Scientist: The target is a glyoxalase/bleomycin resistance protein/dioxygenase from Coraliomargarita akajimensis: MVPSRDVAETTAFFTEILKFKVILNSADYCIVGHGEFEIHIQTAEATVGQMSFYMEVDDLDQVWSLIQEVKTDLKLRPPFEQAYGMREIHLQVPATKALLFIGQAC

The starting design is an 80-residue minibinder: QDKRSIPRPVRIIVYDEKGNVVFDLEKEMSEEEAEKKLEEIIKILQKSKEGYVIRVPGSPKLGIIHVNKNNVIQYFRINL

Predicted starting complex, target first:
Amino acid sequence: MVPSRDVAETTAFFTEILKFKVILNSADYCIVGHGEFEIHIQTAEATVGQMSFYMEVDDLDQVWSLIQEVKTDLKLRPPFEQAYGMREIHLQVPATKALLFIGQAC
Amino acid sequence: QDKRSIPRPVRIIVYDEKGNVVFDLEKEMSEEEAEKKLEEIIKILQKSKEGYVIRVPGSPKLGIIHVNKNNVIQYFRINL
Repeated sequence: MVPSRDVAETTAFFTEILKFKVILNSADYCIVGHGEFEIHIQTAEATVGQMSFYMEVDDLDQVWSLIQEVKTDLKLRPPFEQAYGMREIHLQVPATKALLFIGQAC
Repeated sequence: QDKRSIPRPVRIIVYDEKGNVVFDLEKEMSEEEAEKKLEEIIKILQKSKEGYVIRVPGSPKLGIIHVNKNNVIQYFRINL
């Protein structure tokens, strides 16, 4: 469950940039998915606790290319190597306080 | 007898916040044994006020886990 100040904006990030599909859509609640993985996005006023989640991908450079096609300023750290052998992008999911780690083994 | 999960090579590596390896187990384990071992390790790590990263290389279900006192970051593998 990802608390969002703007469910439409958060949903658009996953669908337009990360190519997730909409499974369920309403004004206050949206479910997006990729394969068997689902993200539930719920409207929230005050930020309820910061959360984080990790997405391991097959091709981080492809994901980075998708992110760079966006004209909107995303709060992110570009690809970098972690000491634990993963190359990662860290970003704040739009309209949320969720931190998303996107990684690939290197 | 019942067809059971055959143990396979499993490696569990724990890194501290500075990136040092503080635990490295390489052992033949079934998937069930590996999950149980991982739960034990997480419990121990959560007694500390520091953060850790656990890698289970080659595991489609248990790839990488971030752990601290209050939180275990959810991990997902997607084909992207």

Where do they meet?

Colleague: The binder's fifth strand pairs with the target strand carrying Tyr54 and Glu56, while neighbouring binder strands cover the target's Tyr84 and Met86. All structures and outcomes here are model predictions, untested by experiment.

Scientist: Every mutation is in the binder, beginning with leucine 80 to lysine. This loop leucine rests against the target's Val57 and Val63, and its backbone bonds to Asp58 and Asp59.

Colleague: The design comes out behind the start in the prediction, with no reliable pose. A charged tip probably suits those greasy valines poorly.

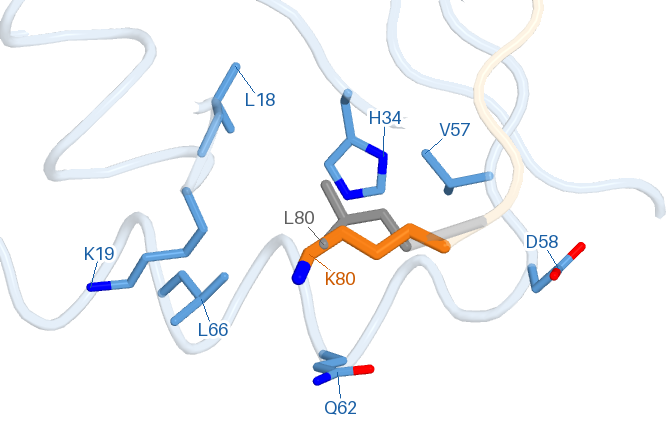
Leucine 80 to lysine near the target's Val57 and Asp58, with the old side chain gray, the new one orange and target residues blue. Here and below, any dashes link polar atoms that lie close in one sampled model; a bond that most other predictions lack is treated as absent in the text.

Scientist: What about glycine 19 to isoleucine, in a loop that just grazes the target's Ala83?

Colleague: Predicted binding is sharply reduced, and the placement becomes uncertain. So slight a contact doesn't explain that; the loop may need glycine's backbone freedom.

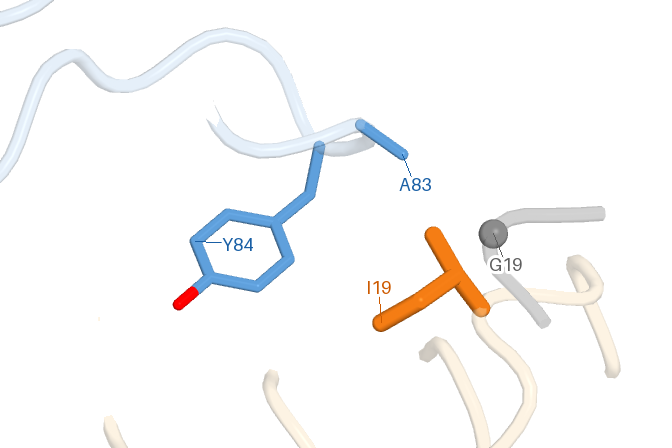
Glycine 19 to isoleucine beside the target's Ala83 and Tyr84.

Scientist: On the first strand, try tyrosine 15 to threonine. The ring lies against the target's Tyr84.

Colleague: The predicted effect is strongly negative. No dependable pose emerges, perhaps because threonine is too short to cover Tyr84.

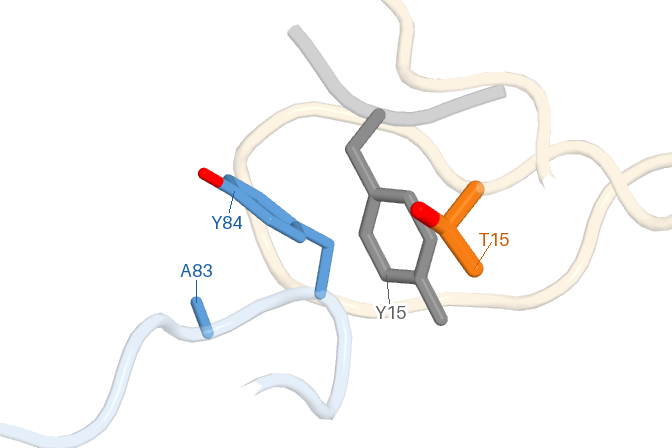
Tyrosine 15 to threonine, with the target's Ala83 and Tyr84.

Scientist: And tyrosine 75 to histidine? On the pairing strand, it touches the target's Tyr54 and Glu56, hydrogen-bonding to the latter.

Colleague: That design is predicted to bind worse, and its position is unclear. The smaller ring probably cannot both pack and reach Glu56 as tyrosine does.

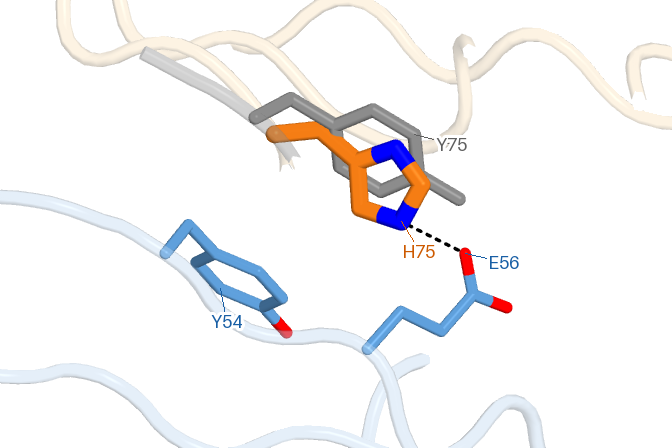
Tyrosine 75 to histidine near the target's Tyr54 and Glu56.

Scientist: Next is histidine 66 to tyrosine. This fourth-strand histidine nestles among the target's Tyr54, Tyr84 and Phe101, with a hydrogen bond to Tyr84.

Colleague: It falls behind in the prediction, without a trustworthy pose. A longer ring may crowd this aromatic cluster and misplace the hydrogen-bonding group.

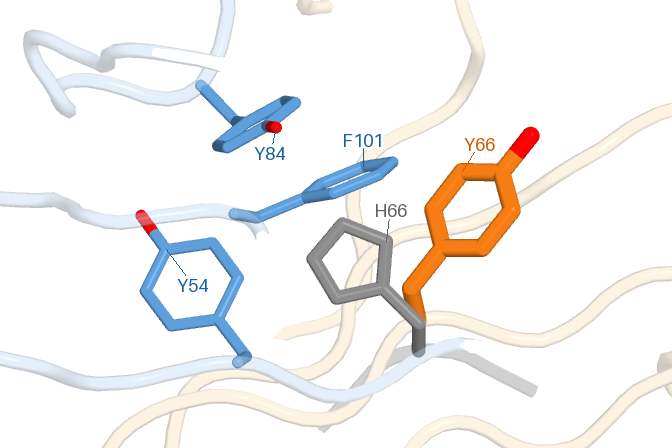
Histidine 66 to tyrosine among the target's Tyr54, Tyr84 and Phe101.

Scientist: Valine 53 to serine changes a third-strand residue that also leans on the target's Tyr84.

Colleague: The design is predicted to bind much worse and has no settled placement. Serine offers little nonpolar surface and favors strands less than valine, so both contact and sheet may suffer.

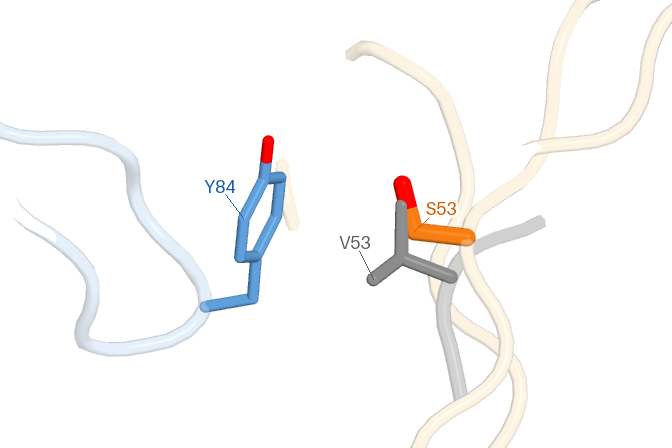
Valine 53 to serine beside the target's Tyr84.

Scientist: How about arginine 77 to serine? From the pairing strand, arginine lies along the target's Glu56, bonds to its backbone and forms a salt bridge with Asp58.

Colleague: Predicted binding is reduced, and the pose is doubtful. Serine presumably lacks the reach and charge this acidic patch favors.

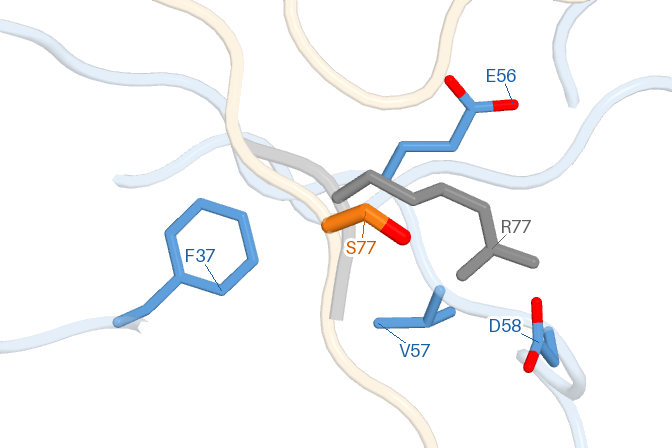
Arginine 77 to serine near the target's Glu56 and Asp58.

Scientist: Back among the target's Tyr54, Tyr84 and Phe101, take histidine 66 to asparagine.

Colleague: The predicted effect is negative, with no convincing pose. Asparagine can hydrogen-bond but has no ring. Given the tyrosine result, histidine's combination of compact ring and polar nitrogens seems to matter.

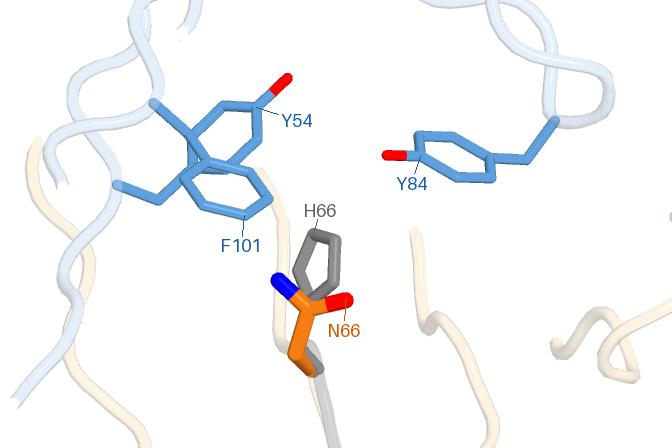
Histidine 66 to asparagine, with the target's Tyr54, Tyr84 and Phe101.

Scientist: Tyrosine 15 to phenylalanine removes the hydroxyl from the ring touching the target's Tyr84.

Colleague: Predicted binding is essentially unchanged, so the mutation isn't kept. Phenylalanine still meets Tyr84, and elsewhere the binder's Leu80 picks up the target's Leu18. The hydroxyl looks dispensable.

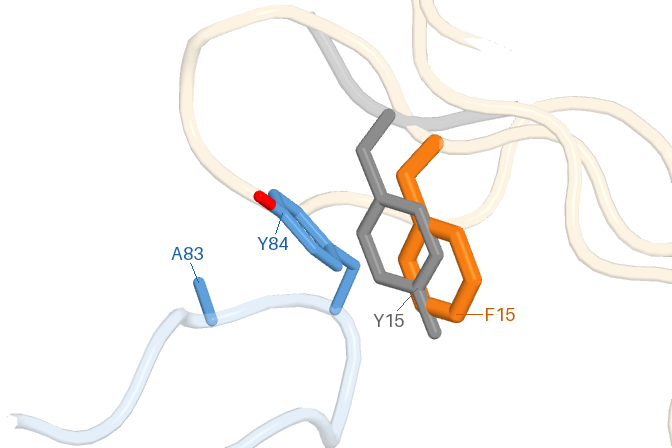
Tyrosine 15 to phenylalanine beside the target's Ala83 and Tyr84.

Scientist: Then tyrosine 15 to leucine, at that same Tyr84 contact?

Colleague: It comes out behind in the prediction, and no clear pose forms. Being hydrophobic is apparently insufficient; a flat aromatic face probably fits Tyr84 best. The starting design remains the running best.

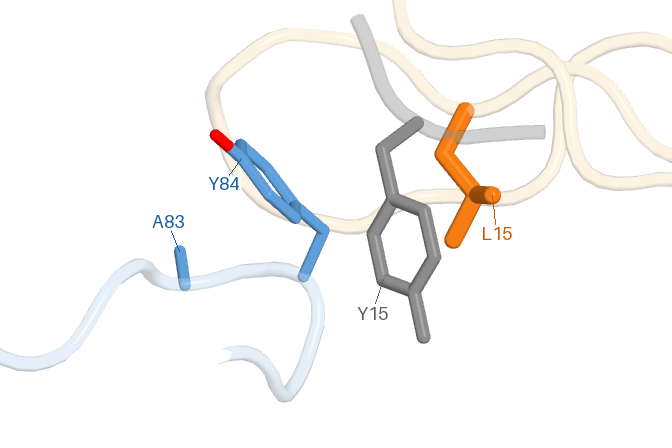
Tyrosine 15 to leucine near the target's Ala83 and Tyr84.

Scientist: Consider isoleucine 73 to threonine. Just before the pairing strand, this loop residue contacts the target's Ser52, Phe53 and Phe101.

Colleague: Predicted binding is improved, making this the running best. Threonine keeps Ser52 and Phe101, while the binder's Gln74 takes over Phe53 and gains backbone pairing with Ser52. The binder's Asn71 also hydrogen-bonds to Ser52. The smaller, more polar side chain may let the loop settle closer and extend the shared sheet.

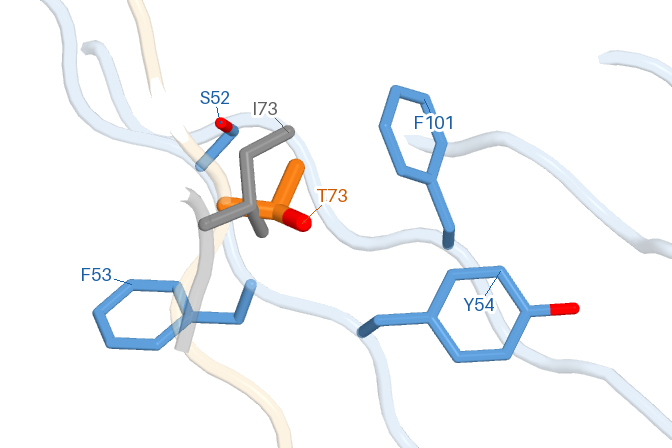
Isoleucine 73 to threonine near the target's Ser52, Phe53 and Phe101.

Scientist: On that background, combine tyrosine 15 to asparagine with leucine 80 to isoleucine. The tyrosine touches the target's Tyr84; the leucine touches Val63 and bonds through its backbone to Asp58 and Asp59.

Colleague: Together their predicted effect is negative. Both new residues keep those contacts, but the binder's Arg55 no longer rests on the target's Met86, nor its Ile64 on Tyr84. Losing the ring could loosen that patch, though neither mutation can be blamed individually.

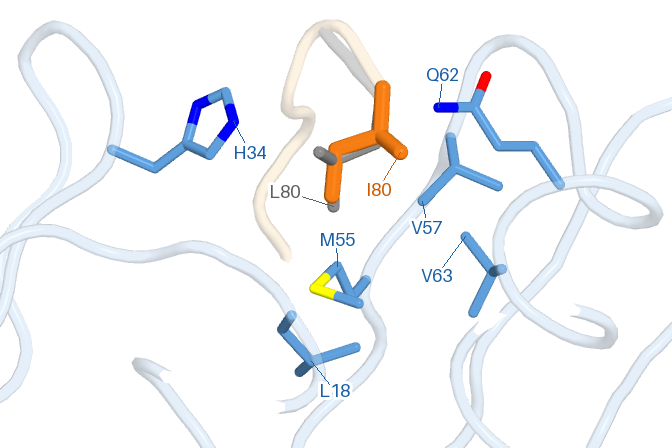
Leucine 80 to isoleucine near the target's Leu18, Val57 and Val63.

Scientist: What of tyrosine 75 to glutamate, where the ring meets the target's Tyr54 and bonds to Glu56?

Colleague: It lands far behind the running best in the prediction, with no credible pose. Glutamate likely gives up the ring packing while being repelled by Glu56.

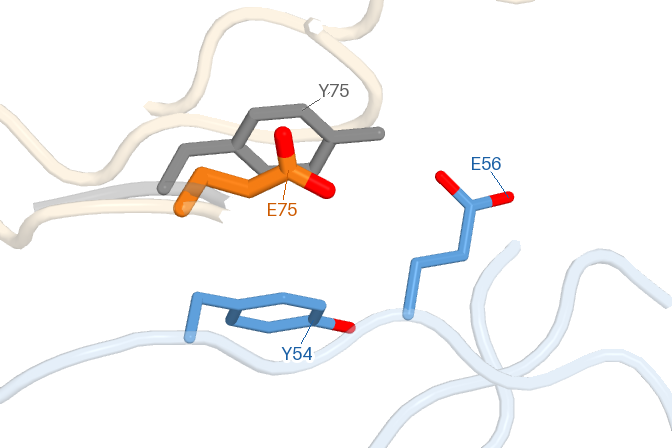
Tyrosine 75 to glutamate beside the target's Tyr54 and Glu56.

Scientist: Now arginine 77 to asparagine. In the running best, arginine lies against the target's Glu56 and pairs with Asp58.

Colleague: This design is predicted to bind worse. Asparagine only brushes the target's Phe37, Glu56 and Asp58, and the salt bridge is gone. As with serine, a short neutral side chain seems inadequate.

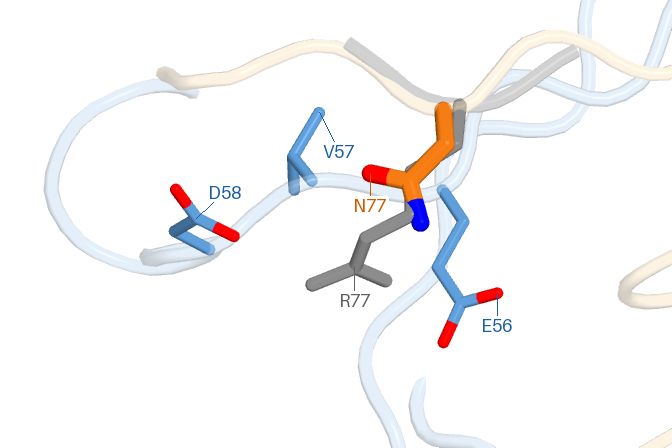
Arginine 77 to asparagine near the target's Glu56, Val57 and Asp58.

Scientist: Next door is phenylalanine 76 to methionine. The ring contacts the target's Phe37, Phe53 and Met55, while the backbone pairs with Tyr54 and Glu56.

Colleague: The design comes out ahead in the prediction and becomes the running best. Methionine preserves all of that and also reaches the target's Ile39. A flexible chain probably follows this hydrophobic pocket better than a rigid ring.

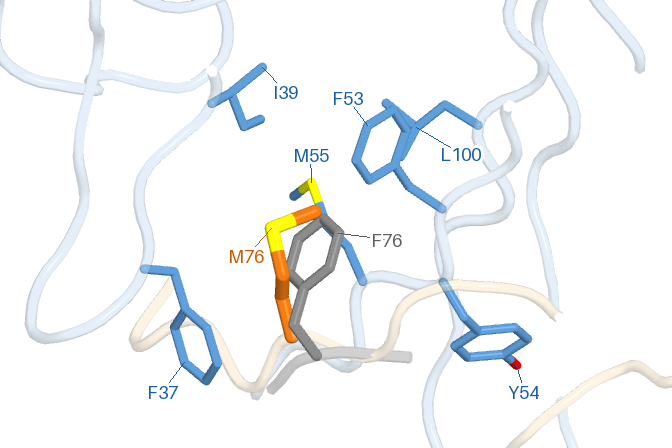
Phenylalanine 76 to methionine among the target's Phe37, Ile39, Phe53 and Met55.

Scientist: Add lysine 61 to arginine together with isoleucine 64 to valine. The loop lysine hardly reaches the target's Glu36; the fourth-strand isoleucine sits on Tyr54, Tyr84 and Met86.

Colleague: The predicted effect is positive, and both are carried into the running best. Arginine forms a salt bridge with Glu36, while valine retains Tyr54 and Met86 but lets go of Tyr84. The charge pair or a less crowded fit could help; their shares can't be separated.

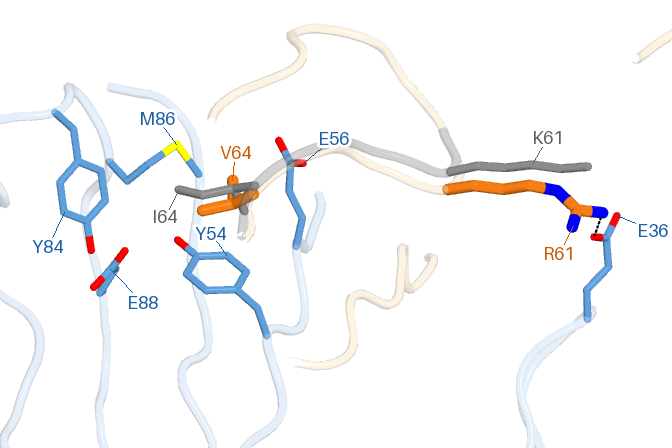
Lysine 61 to arginine and isoleucine 64 to valine, with the target's Glu36, Tyr54, Tyr84 and Met86.

Scientist: From there, valine 64 to methionine? Valine touches the target's Tyr54 and Met86.

Colleague: Predicted binding is reduced, even though methionine keeps both and regains Tyr84. Contacts alone don't account for this. A compact, beta-branched residue may support the strand better.

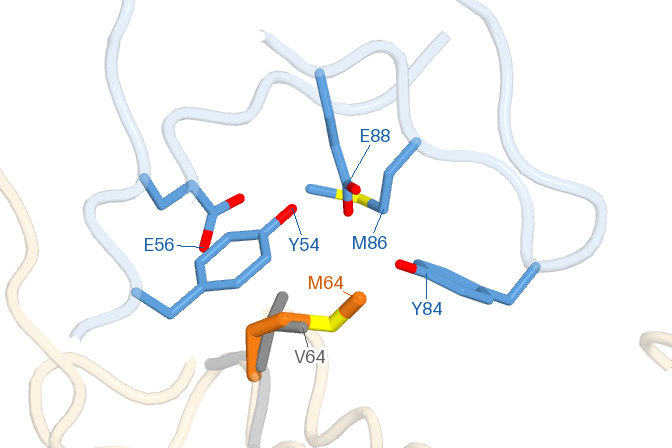
Valine 64 to methionine near the target's Tyr54, Tyr84 and Met86.

Scientist: And tyrosine 75 to tryptophan, replacing the ring that touches the target's Tyr54 and hydrogen-bonds to Glu56?

Colleague: It is predicted to bind much worse. Tryptophan keeps those contacts, and the binder's Arg77 gains a salt bridge with Glu56, but loses its bond to that residue's backbone. The binder's Gln74 also loses its pairing with Ser52 and its contact with Phe53. The bulkier ring may pry the paired strands apart.

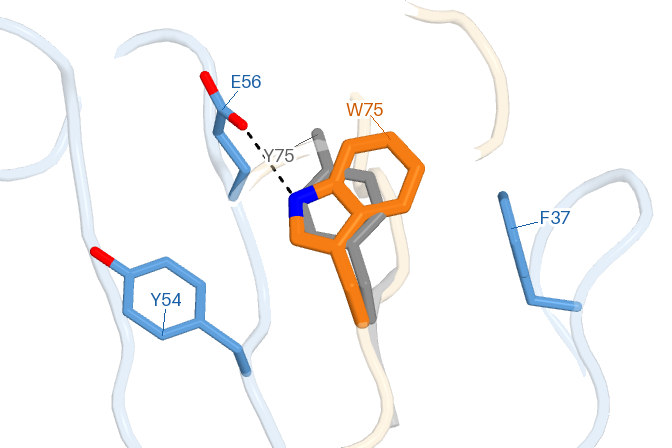
Tyrosine 75 to tryptophan beside the target's Phe37, Tyr54 and Glu56.

Scientist: Which design is best overall?

Colleague: The one carrying isoleucine 73 to threonine, phenylalanine 76 to methionine, lysine 61 to arginine and isoleucine 64 to valine. It is predicted to bind far better than the start, with a confidently modelled interface. Its sequence is: QDKRSIPRPVRIIVYDEKGNVVFDLEKEMSEEEAEKKLEEIIKILQKSKEGYVIRVPGSPRLGVIHVNKNNVTQYMRINL

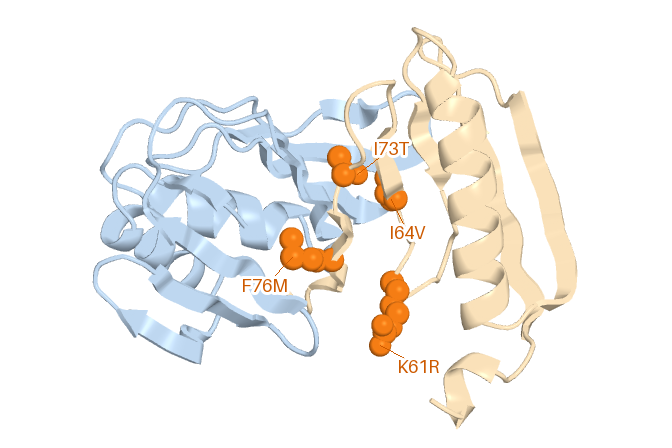
The final complex, with the target pale blue, the binder pale orange and side chains that differ from the start as orange spheres.

Scientist: So what does this target want from a binder?

Colleague: The predictions favor close backbone pairing along the target's Ser52, Tyr54 and Glu56, supplied by the binder's Gln74, Met76 and Ile78. Around that strand, they favor small, polar threonine at 73, tyrosine specifically at 75 and flexible methionine in the hydrophobic pocket at 76, with leucine retained at 80.

Over the target's aromatic patch, they favor a ring at binder position 15, valine at 53, histidine at 66 and a compact branched residue at 64. Arginine suits 77, facing the target's Asp58, and probably 61, facing Glu36, though that change only appears in combination.

They argue against bulk at the binder's Gly19, charge at 80, short polar replacements at 15, 53, 66 or 77, and larger side chains at 64 or 66. At 75, avoid a smaller ring, and above all an acid or a bulkier ring. An added contact can come with worse predicted binding, especially when the strand pairing gives way.